A phenylalanine on a helix of the phage XkdN-like protein from an unclassified Veillonella lies at the heart of this nanobody site, with methionines and acidic loops nearby.

Target sequence: MAKVTLEQLLEKKLADGFKSVDVPVESLGGEITIVKQPLTTVIRLLDDSGADVTMSERMAQMAELIYTCVPLFKNKELQAKYECAEPYDVVFKVLDDNLGDIETIANAIFGLYGMDDGELLKK

Starting nanobody: QVQLQESGGGLVQPGGSLRLSCAASGSISIILLMGWYRQAPGKQREQVATIVLNGSAVYADSVKGRFTISRDNAKNTVYLQMNSLKPEDTAVYYCNAFYKGPGGWFDWSWGQGTQVTVSS

Predicted structure:
Amino acid sequence: MAKVTLEQLLEKKLADGFKSVDVPVESLGGEITIVKQPLTTVIRLLDDSGADVTMSERMAQMAELIYTCVPLFKNKELQAKYECAEPYDVVFKVLDDNLGDIETIANAIFGLYGMDDGELLKK
Amino acid sequence: QVQLQESGGGLVQPGGSLRLSCAASGSISIILLMGWYRQAPGKQREQVATIVLNGSAVYADSVKGRFTISRDNAKNTVYLQMNSLKPEDTAVYYCNAFYKGPGGWFDWSWGQGTQVTVSS
């Protein structure tokens, strides 16, 4: 196995600087683009170091994750059209509370970080 | 539906070491990440170390270089090796896991906690 070179890492950083994936979303009848964010950002958004989390807080957590990773949802005109009180409200409103589509998008986001396969602590 | 069992806590002198273990069990679950949090008396629970399925780890600044999170796939267990322990590391340490349960919904599971006390 050849050693990794500095040039390979420099080229990798340029390629990874705008890593994105298109995800089919059933309720929208088309694809949306998700964009890779720093891993620490994703972990912080998933992190809940407080008390027990209610279902509504968990749903808001997922909406904020999706909002952070989907450039289309950051559009202010879109948020205004759907009358969003918080920017991430746009996620639930545009997807019409379709939990299956929310799961599909979240899985695609996790896939960018190698978190999406069924390999439960194997080996 | 993921159950977590911590072990390895105890009393140790400053400068000492402990290794915490957290064994995961449950059916029909995909564990996306596991981690350790701690809570000292009168403080909020804080993140200590998190490991994702591919082995990447993130640490709180206060423990970098002293603590190491690792996993053992054969035992479905994650570990926290704690070296150069300080009195400020005294807390209840909780294991948690973020997983995909039956029906495809995402959830967290928490262990019961294990006490770590660093005192002379």

At the start, binder Leu32 (CDR1) and Phe98 and Phe106 (CDR3) converge on that residue, target Phe110. All structures and outcomes here are computed predictions, untested by experiment. Changes and headings refer to the binder.

## Mutant 1: Leu33 and Asp107

The change p.Leu33Glu replaces a CDR1 leucine that grazes target Leu46 and Met115, while p.Asp107Ser replaces the CDR3 salt-bridge partner of target Arg58. The mutant ranks worse than the start. It has no reliable pose, but a charge near nonpolar residues and the missing bridge are both plausible costs.

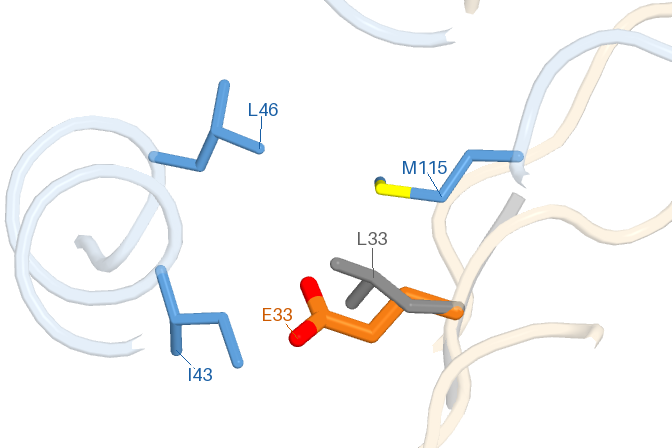
The change p.Leu33Glu is laid onto the earlier pose, with the old side chain gray, the new one orange, and target Ile43, Leu46 and Met115 blue. Dashes in these pictures mark polar contacts in a single prediction; the discussion ignores those that don't recur across predictions.

## Mutant 2: Phe98 and Gly104

In CDR3, p.Phe98Ile alters a ring resting on target Leu46, Met62 and Phe110, and p.Gly104Asn a glycine skimming target Glu103. Predicted binding is weaker. The placement is uncertain, though isoleucine may be too short to span this nonpolar patch.

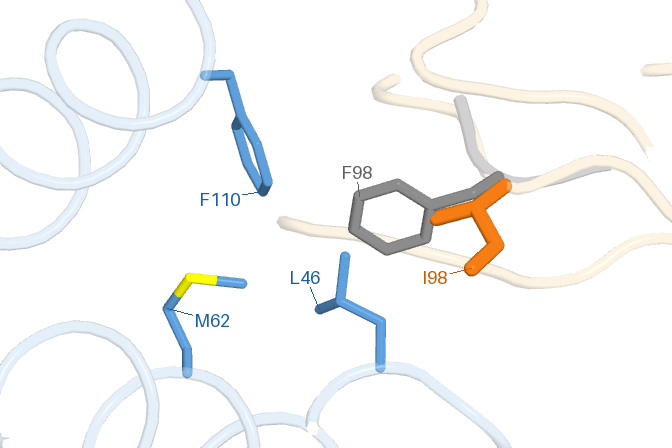
The change p.Phe98Ile appears with target Leu46, Met62 and Phe110.

## Mutant 3: Leu32 and Leu53

Here p.Leu32Ile affects the contact with target Phe110 and Met115, and p.Leu53Ser a CDR2 contact with target Glu119. The ranking is essentially unchanged, and the start is retained. Ile32 keeps the same partners, while Ser53 hydrogen-bonds to target Asp117 and the Gly114 backbone, perhaps offsetting lost packing.

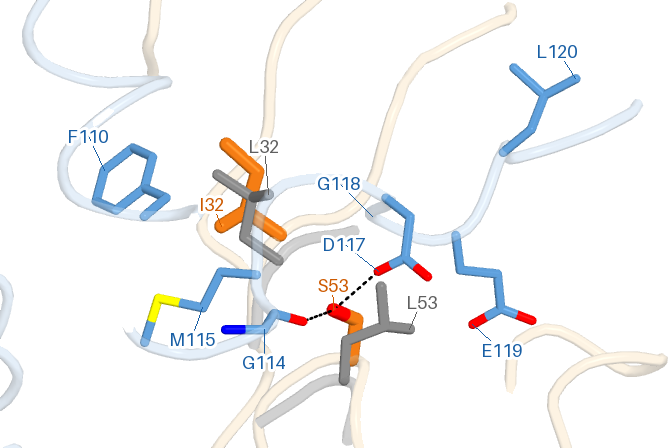
The changes p.Leu53Ser and p.Leu32Ile appear with target Phe110, Gly114, Met115 and Asp117.

## Mutant 4: Leu53 and Ser56

Within CDR2, p.Leu53Trp enlarges the residue against target Glu119, and p.Ser56Arg lengthens one just reaching target Leu39. This pair comes out behind in the prediction. No dependable pose emerges, so crowding is only a possible explanation.

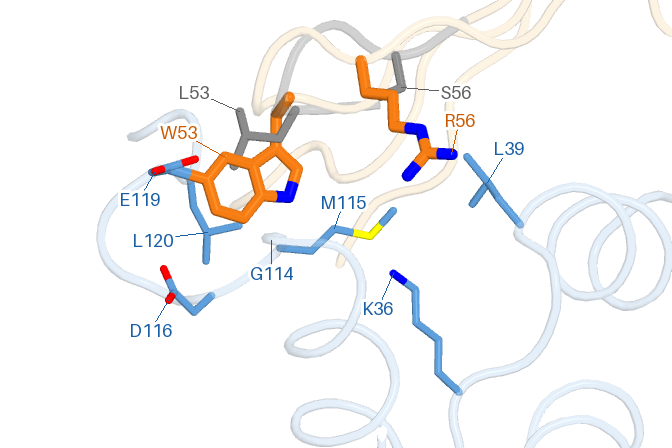
Target Leu39, Met115 and Glu119 accompany p.Leu53Trp and p.Ser56Arg.

## Mutant 5: Phe98 and Trp108

The change p.Phe98Tyr adds a hydroxyl beside target Leu46, Met62 and Phe110, while p.Trp108Ile replaces a CDR3 ring that lies against target Leu46 and hydrogen-bonds to its backbone. Predicted affinity is lower. The new contacts are unresolved, but burying a hydroxyl or losing the ring's hydrogen-bond donor could be responsible.

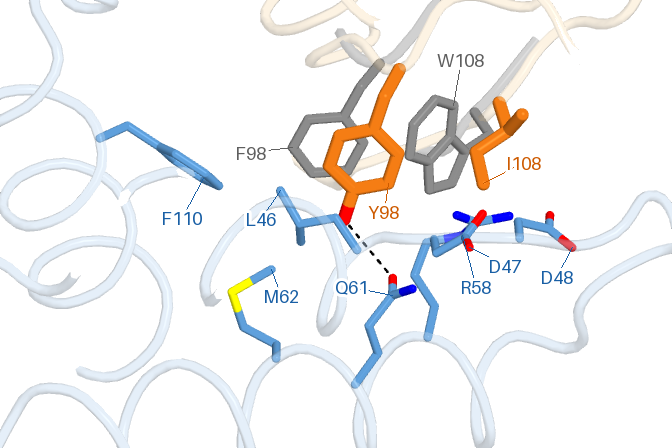
The changes p.Phe98Tyr and p.Trp108Ile appear with target Leu46, Met62 and Phe110.

## Mutant 6: Leu32, Met34 and Trp105

This mutant combines p.Leu32Lys, at target Phe110 and Met115; p.Met34Phe, at a marginal contact with target Leu121; and p.Trp105Phe, where CDR3 meets target Met55 and Leu99. It ranks better and becomes the best design so far.

Lys32 preserves the packing and adds a hydrogen bond to the target Met115 backbone, whereas Phe34 makes no lasting contact. Phe105 nestles among target Met55, Arg58, Met59, Met62 and Ile102. The smaller ring may fit better between these flexible methionines, although no single change can be credited.

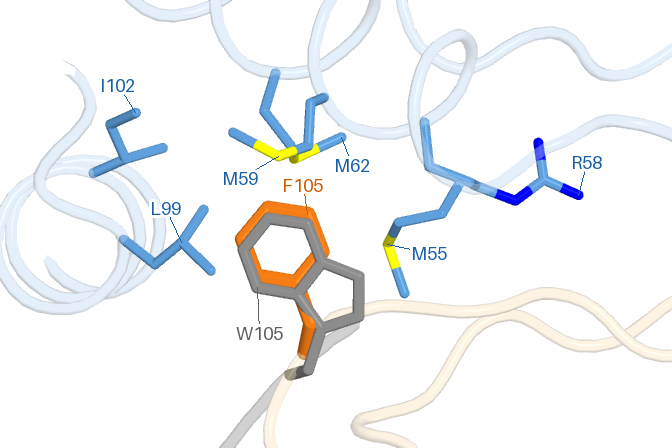
The change p.Trp105Phe appears among target Met55, Arg58, Met59, Met62 and Ile102.

## Mutant 7: Lys32, Ser56 and Phe105

The reversions p.Lys32Leu and p.Phe105Trp, at target Met115 and the methionine cluster respectively, accompany p.Ser56Asn near target Leu39. Predicted binding weakens. Leu32 lacks the backbone hydrogen bond, and Asn56 remains peripheral. Trp105 touches target Met55, Met59 and Glu103 but not Met62 or Ile102, suggesting a poorer fit.

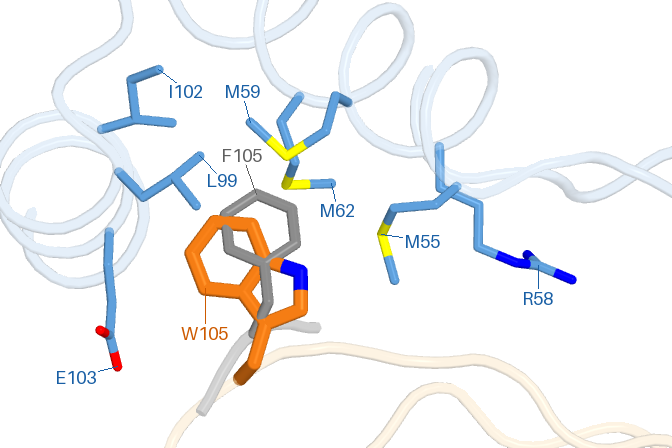
Target Met55, Met59, Met62 and Glu103 are drawn around p.Phe105Trp.

## Mutant 8: Leu53 and Trp108

The change p.Leu53Phe replaces a leucine now against target Met115 and Asp116, and p.Trp108Tyr a ring against target Leu46, Asp48 and Arg58. The mutant comes out ahead in the prediction, and both changes are kept. Phe53 extends its packing to target Asp117. Tyr108 still rests on target Asp48 and Arg58 and hydrogen-bonds to Gln61 and the Leu46 backbone. Broader loop coverage and a hydroxyl suited to this polar edge may both contribute.

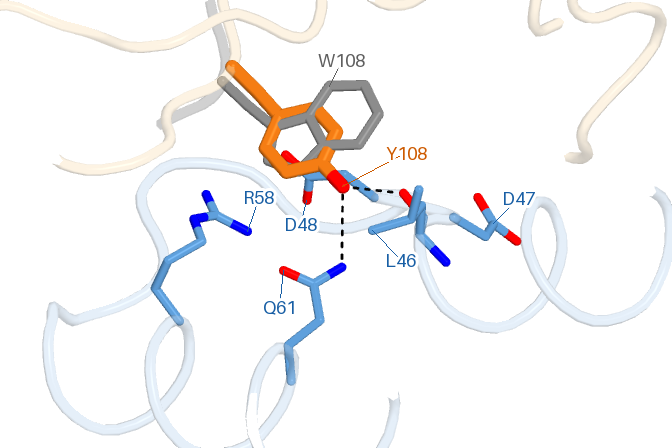
The change p.Trp108Tyr appears with target Leu46, Asp48, Arg58 and Gln61.

## Mutant 9: Phe53 and Phe98

Leucine replaces rings through p.Phe53Leu, on the target loop from Met115 to Asp117, and p.Phe98Leu, on target Leu46 and Phe110. Predicted affinity is far lower. The complex cannot be placed with confidence, but leucine may cover too little of either surface.

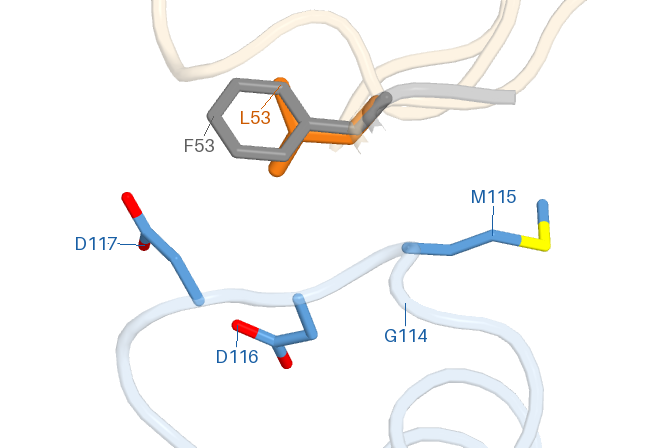
The change p.Phe53Leu appears beside target Gly114 through Asp117.

## Mutant 10: Lys32 and Gly104

The change p.Lys32Asn shortens a residue that lies on target Phe110 and Met115 and now forms a salt bridge with Asp116, while p.Gly104Ser adds a side chain near target Glu103. The mutant ranks far worse. Asn32 packs against target Met115 and bonds to its backbone but misses Phe110 and Asp116, and Ser104 stays marginal. Binder Phe106 also loses target Ala106 and Asn107, so shorter reach or a shifted CDR3 could be at work.

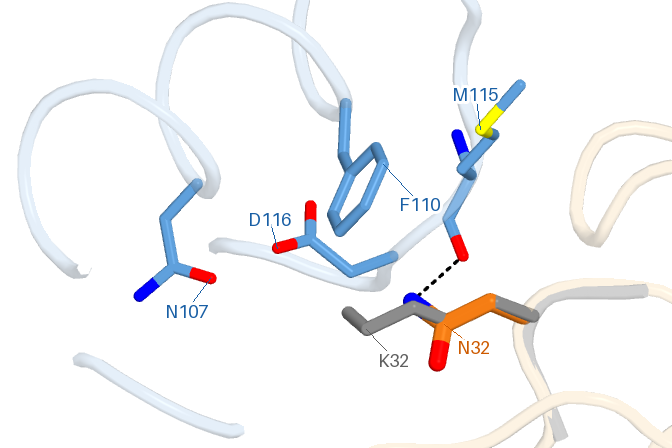
Target Phe110, Met115 and Asp116 accompany p.Lys32Asn.

## Mutant 11: Phe53 and Tyr108

Here p.Phe53Leu, on the target Met115 loop, joins p.Tyr108Gln, at the ring bonded to target Gln61 and the Leu46 backbone. Predicted binding is much weaker. No trustworthy pose results; glutamine can form hydrogen bonds but may lack the ring's reach and flat packing surface.

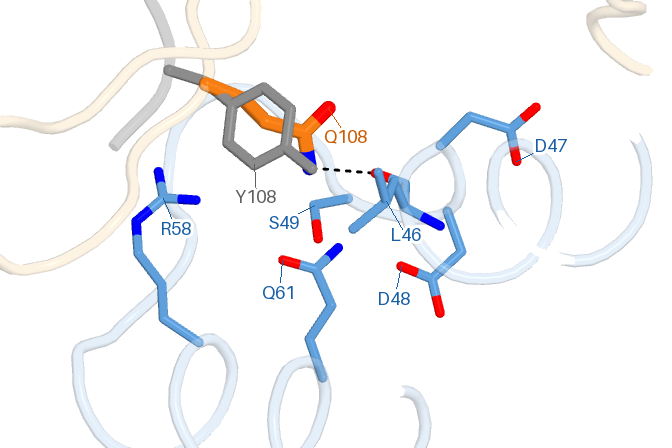
The change p.Tyr108Gln appears with target Leu46, Asp48, Arg58 and Gln61.

## Mutant 12: Phe53 and Phe106

The change p.Phe53Trp enlarges the ring on the target Met115 loop, and p.Phe106Met replaces one seated among target Met62, Glu103, Ala106, Asn107 and Phe110. The pair falls far behind in the prediction. Its geometry is uncertain, but tryptophan may crowd the loop, and flexible methionine may fill the helical site less well.

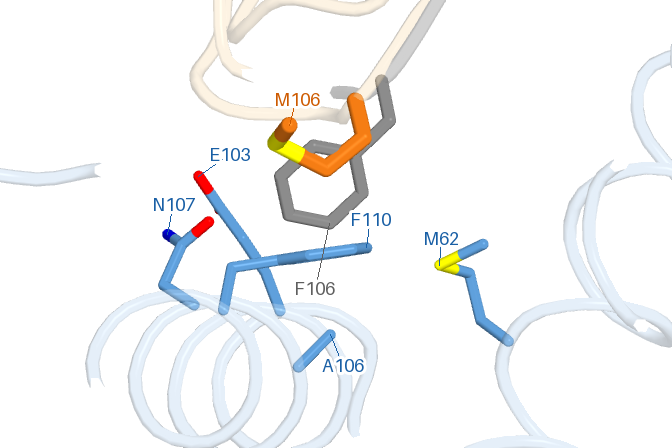
Target Met62, Ala106, Asn107 and Phe110 are drawn around p.Phe106Met.

## Mutant 13: Phe98, Phe106 and Tyr108

The changes p.Phe98Leu and p.Phe106Trp alter the rings on target Phe110, while p.Tyr108Trp replaces the hydrogen-bond partner of target Gln61. Predicted affinity drops sharply. Leu98 only brushes target Leu46, Trp106 retains just target Met62 and Phe110, and Trp108 packs without tyrosine's hydrogen bonds. Side-chain shape, beyond hydrophobicity, seems to matter here.

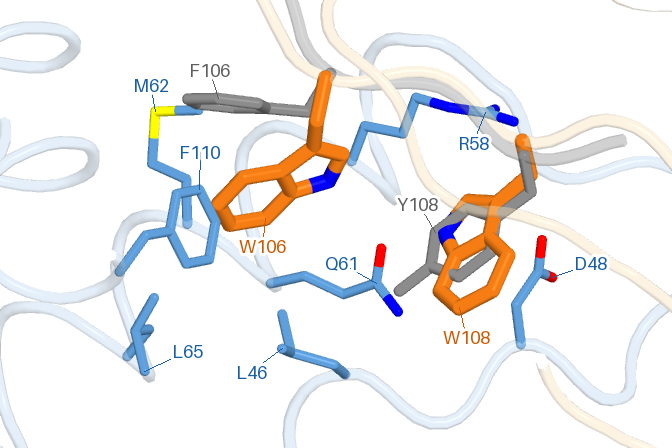
The changes p.Phe106Trp and p.Tyr108Trp appear with target Leu46, Gln61, Met62 and Phe110.

## Mutant 14: Asn54 and Gly101

In CDR2, p.Asn54His replaces a residue bonded to the backbone of target Tyr113 and Gly114; in CDR3, p.Gly101Glu replaces one without a stable target contact. Predicted binding is stronger, making this the best design so far.

His54 keeps the main-chain bond to target Gly114 and trades the Tyr113 bond for one to the Asp116 backbone. Binder Phe53 gains its own main-chain bond to target Gly114, suggesting closer pairing of the loops. Glu101 has no steady partner, so contacts cannot explain any part it plays.

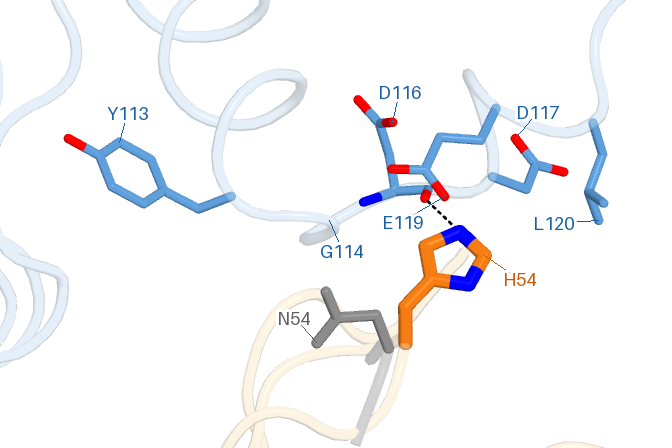
The change p.Asn54His appears beside target Tyr113, Gly114 and Asp116.

## Mutant 15: Phe53 and His54

Together, p.Phe53Asn and p.His54Asn alter the residues lying along target Gly114 through Asp117. The mutant ranks worse. Asn53 bonds to the backbone of target Met115 and Asp117, and Asn54 returns to target Tyr113. Both lose their main-chain bonds to target Gly114, a loss the new polar contacts apparently do not offset.

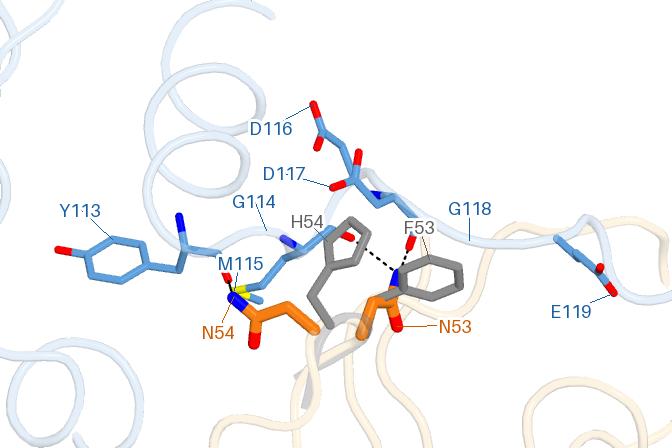
Target Tyr113 through Asp117 accompany p.Phe53Asn and p.His54Asn.

## Mutant 16: Phe53, Phe105 and Tyr108

This mutant carries p.Phe53Ile on the target Met115 loop, p.Phe105Trp in the methionine cluster and p.Tyr108Trp beside target Gln61. It comes out far behind in the prediction. Ile53 loses target Asp116, Asp117 and the Gly114 bond. Trp105 stays in the cluster but exchanges target Arg58 for Glu103, and Trp108 loses target Arg58 and Gln61. These losses may add up.

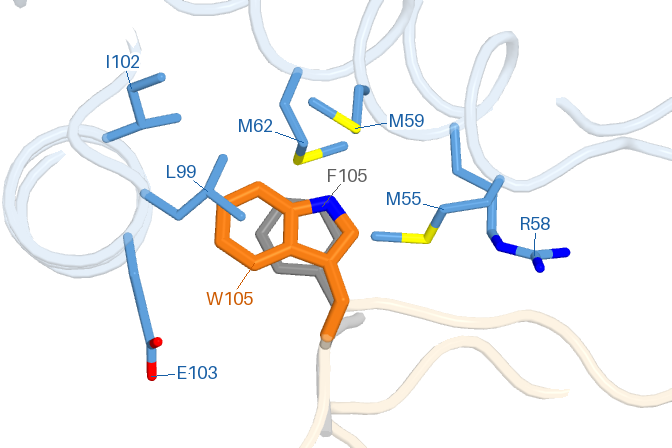
The change p.Phe105Trp appears with target Met55, Arg58, Met62 and Glu103.

## Mutant 17: Asn96 and Phe105

The change p.Asn96Tyr enlarges a CDR3 residue in faint contact with target Asp48, and p.Phe105Trp enlarges the ring among target Met55, Met59 and Met62. Predicted affinity is much lower. Without a credible pose, excess bulk remains a tentative explanation.

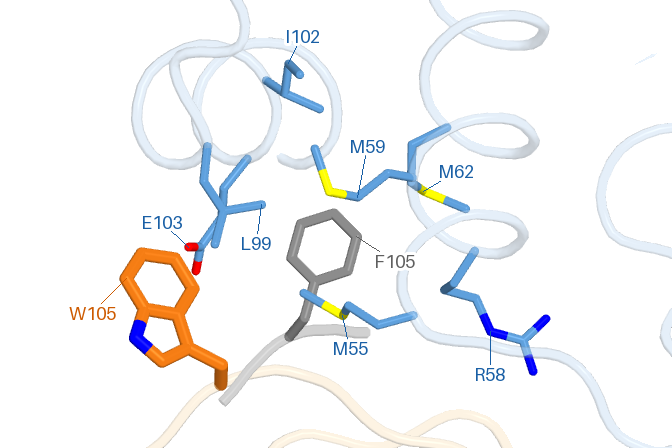
The change p.Phe105Trp is laid onto the earlier pose, among target Met55, Met59 and Met62.

## What the predictions favor

Mutant 14 is the overall best and ranks far better than the start. It carries p.Leu32Lys, p.Met34Phe, p.Leu53Phe, p.Asn54His, p.Gly101Glu, p.Trp105Phe and p.Trp108Tyr.

Final sequence: QVQLQESGGGLVQPGGSLRLSCAASGSISIIKLFGWYRQAPGKQREQVATIVFHGSAVYADSVKGRFTISRDNAKNTVYLQMNSLKPEDTAVYYCNAFYKEPGGFFDYSWGQGTQVTVSS

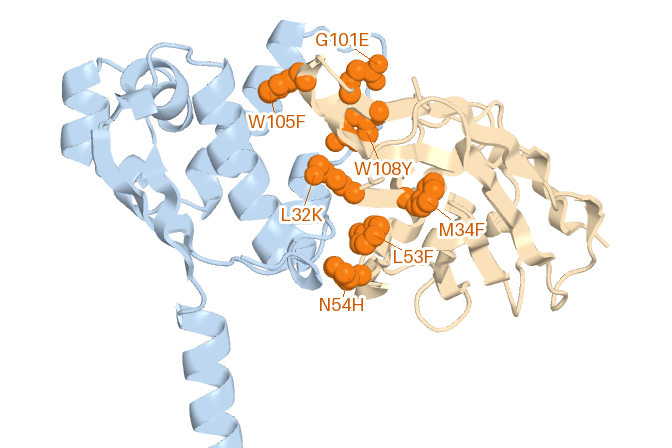
The final complex shows the target in pale blue, the binder in pale orange and side chains differing from the start as orange spheres.

Because changes always come in combination, preferences at single positions are inferences. The predictions favor an aromatic CDR3, with binder Phe98 and Phe106 on target Phe110, Phe105 among the target methionines, and Tyr108 hydrogen-bonding at the polar edge. Beside these rings, binder Lys100 and Asp107 form salt bridges with target Glu103 and Arg58, respectively. Along the target Met115 loop, the favored binder has a long lysine at 32, with Phe53 and His54 bonding to the backbone.

Designs rank worse when they introduce tryptophan at binder positions 53, 105 or 106, replace Phe98, put asparagine at 32 or remove the ring at 108. The modelled interface appears to reward rings of fitting size more than added bulk.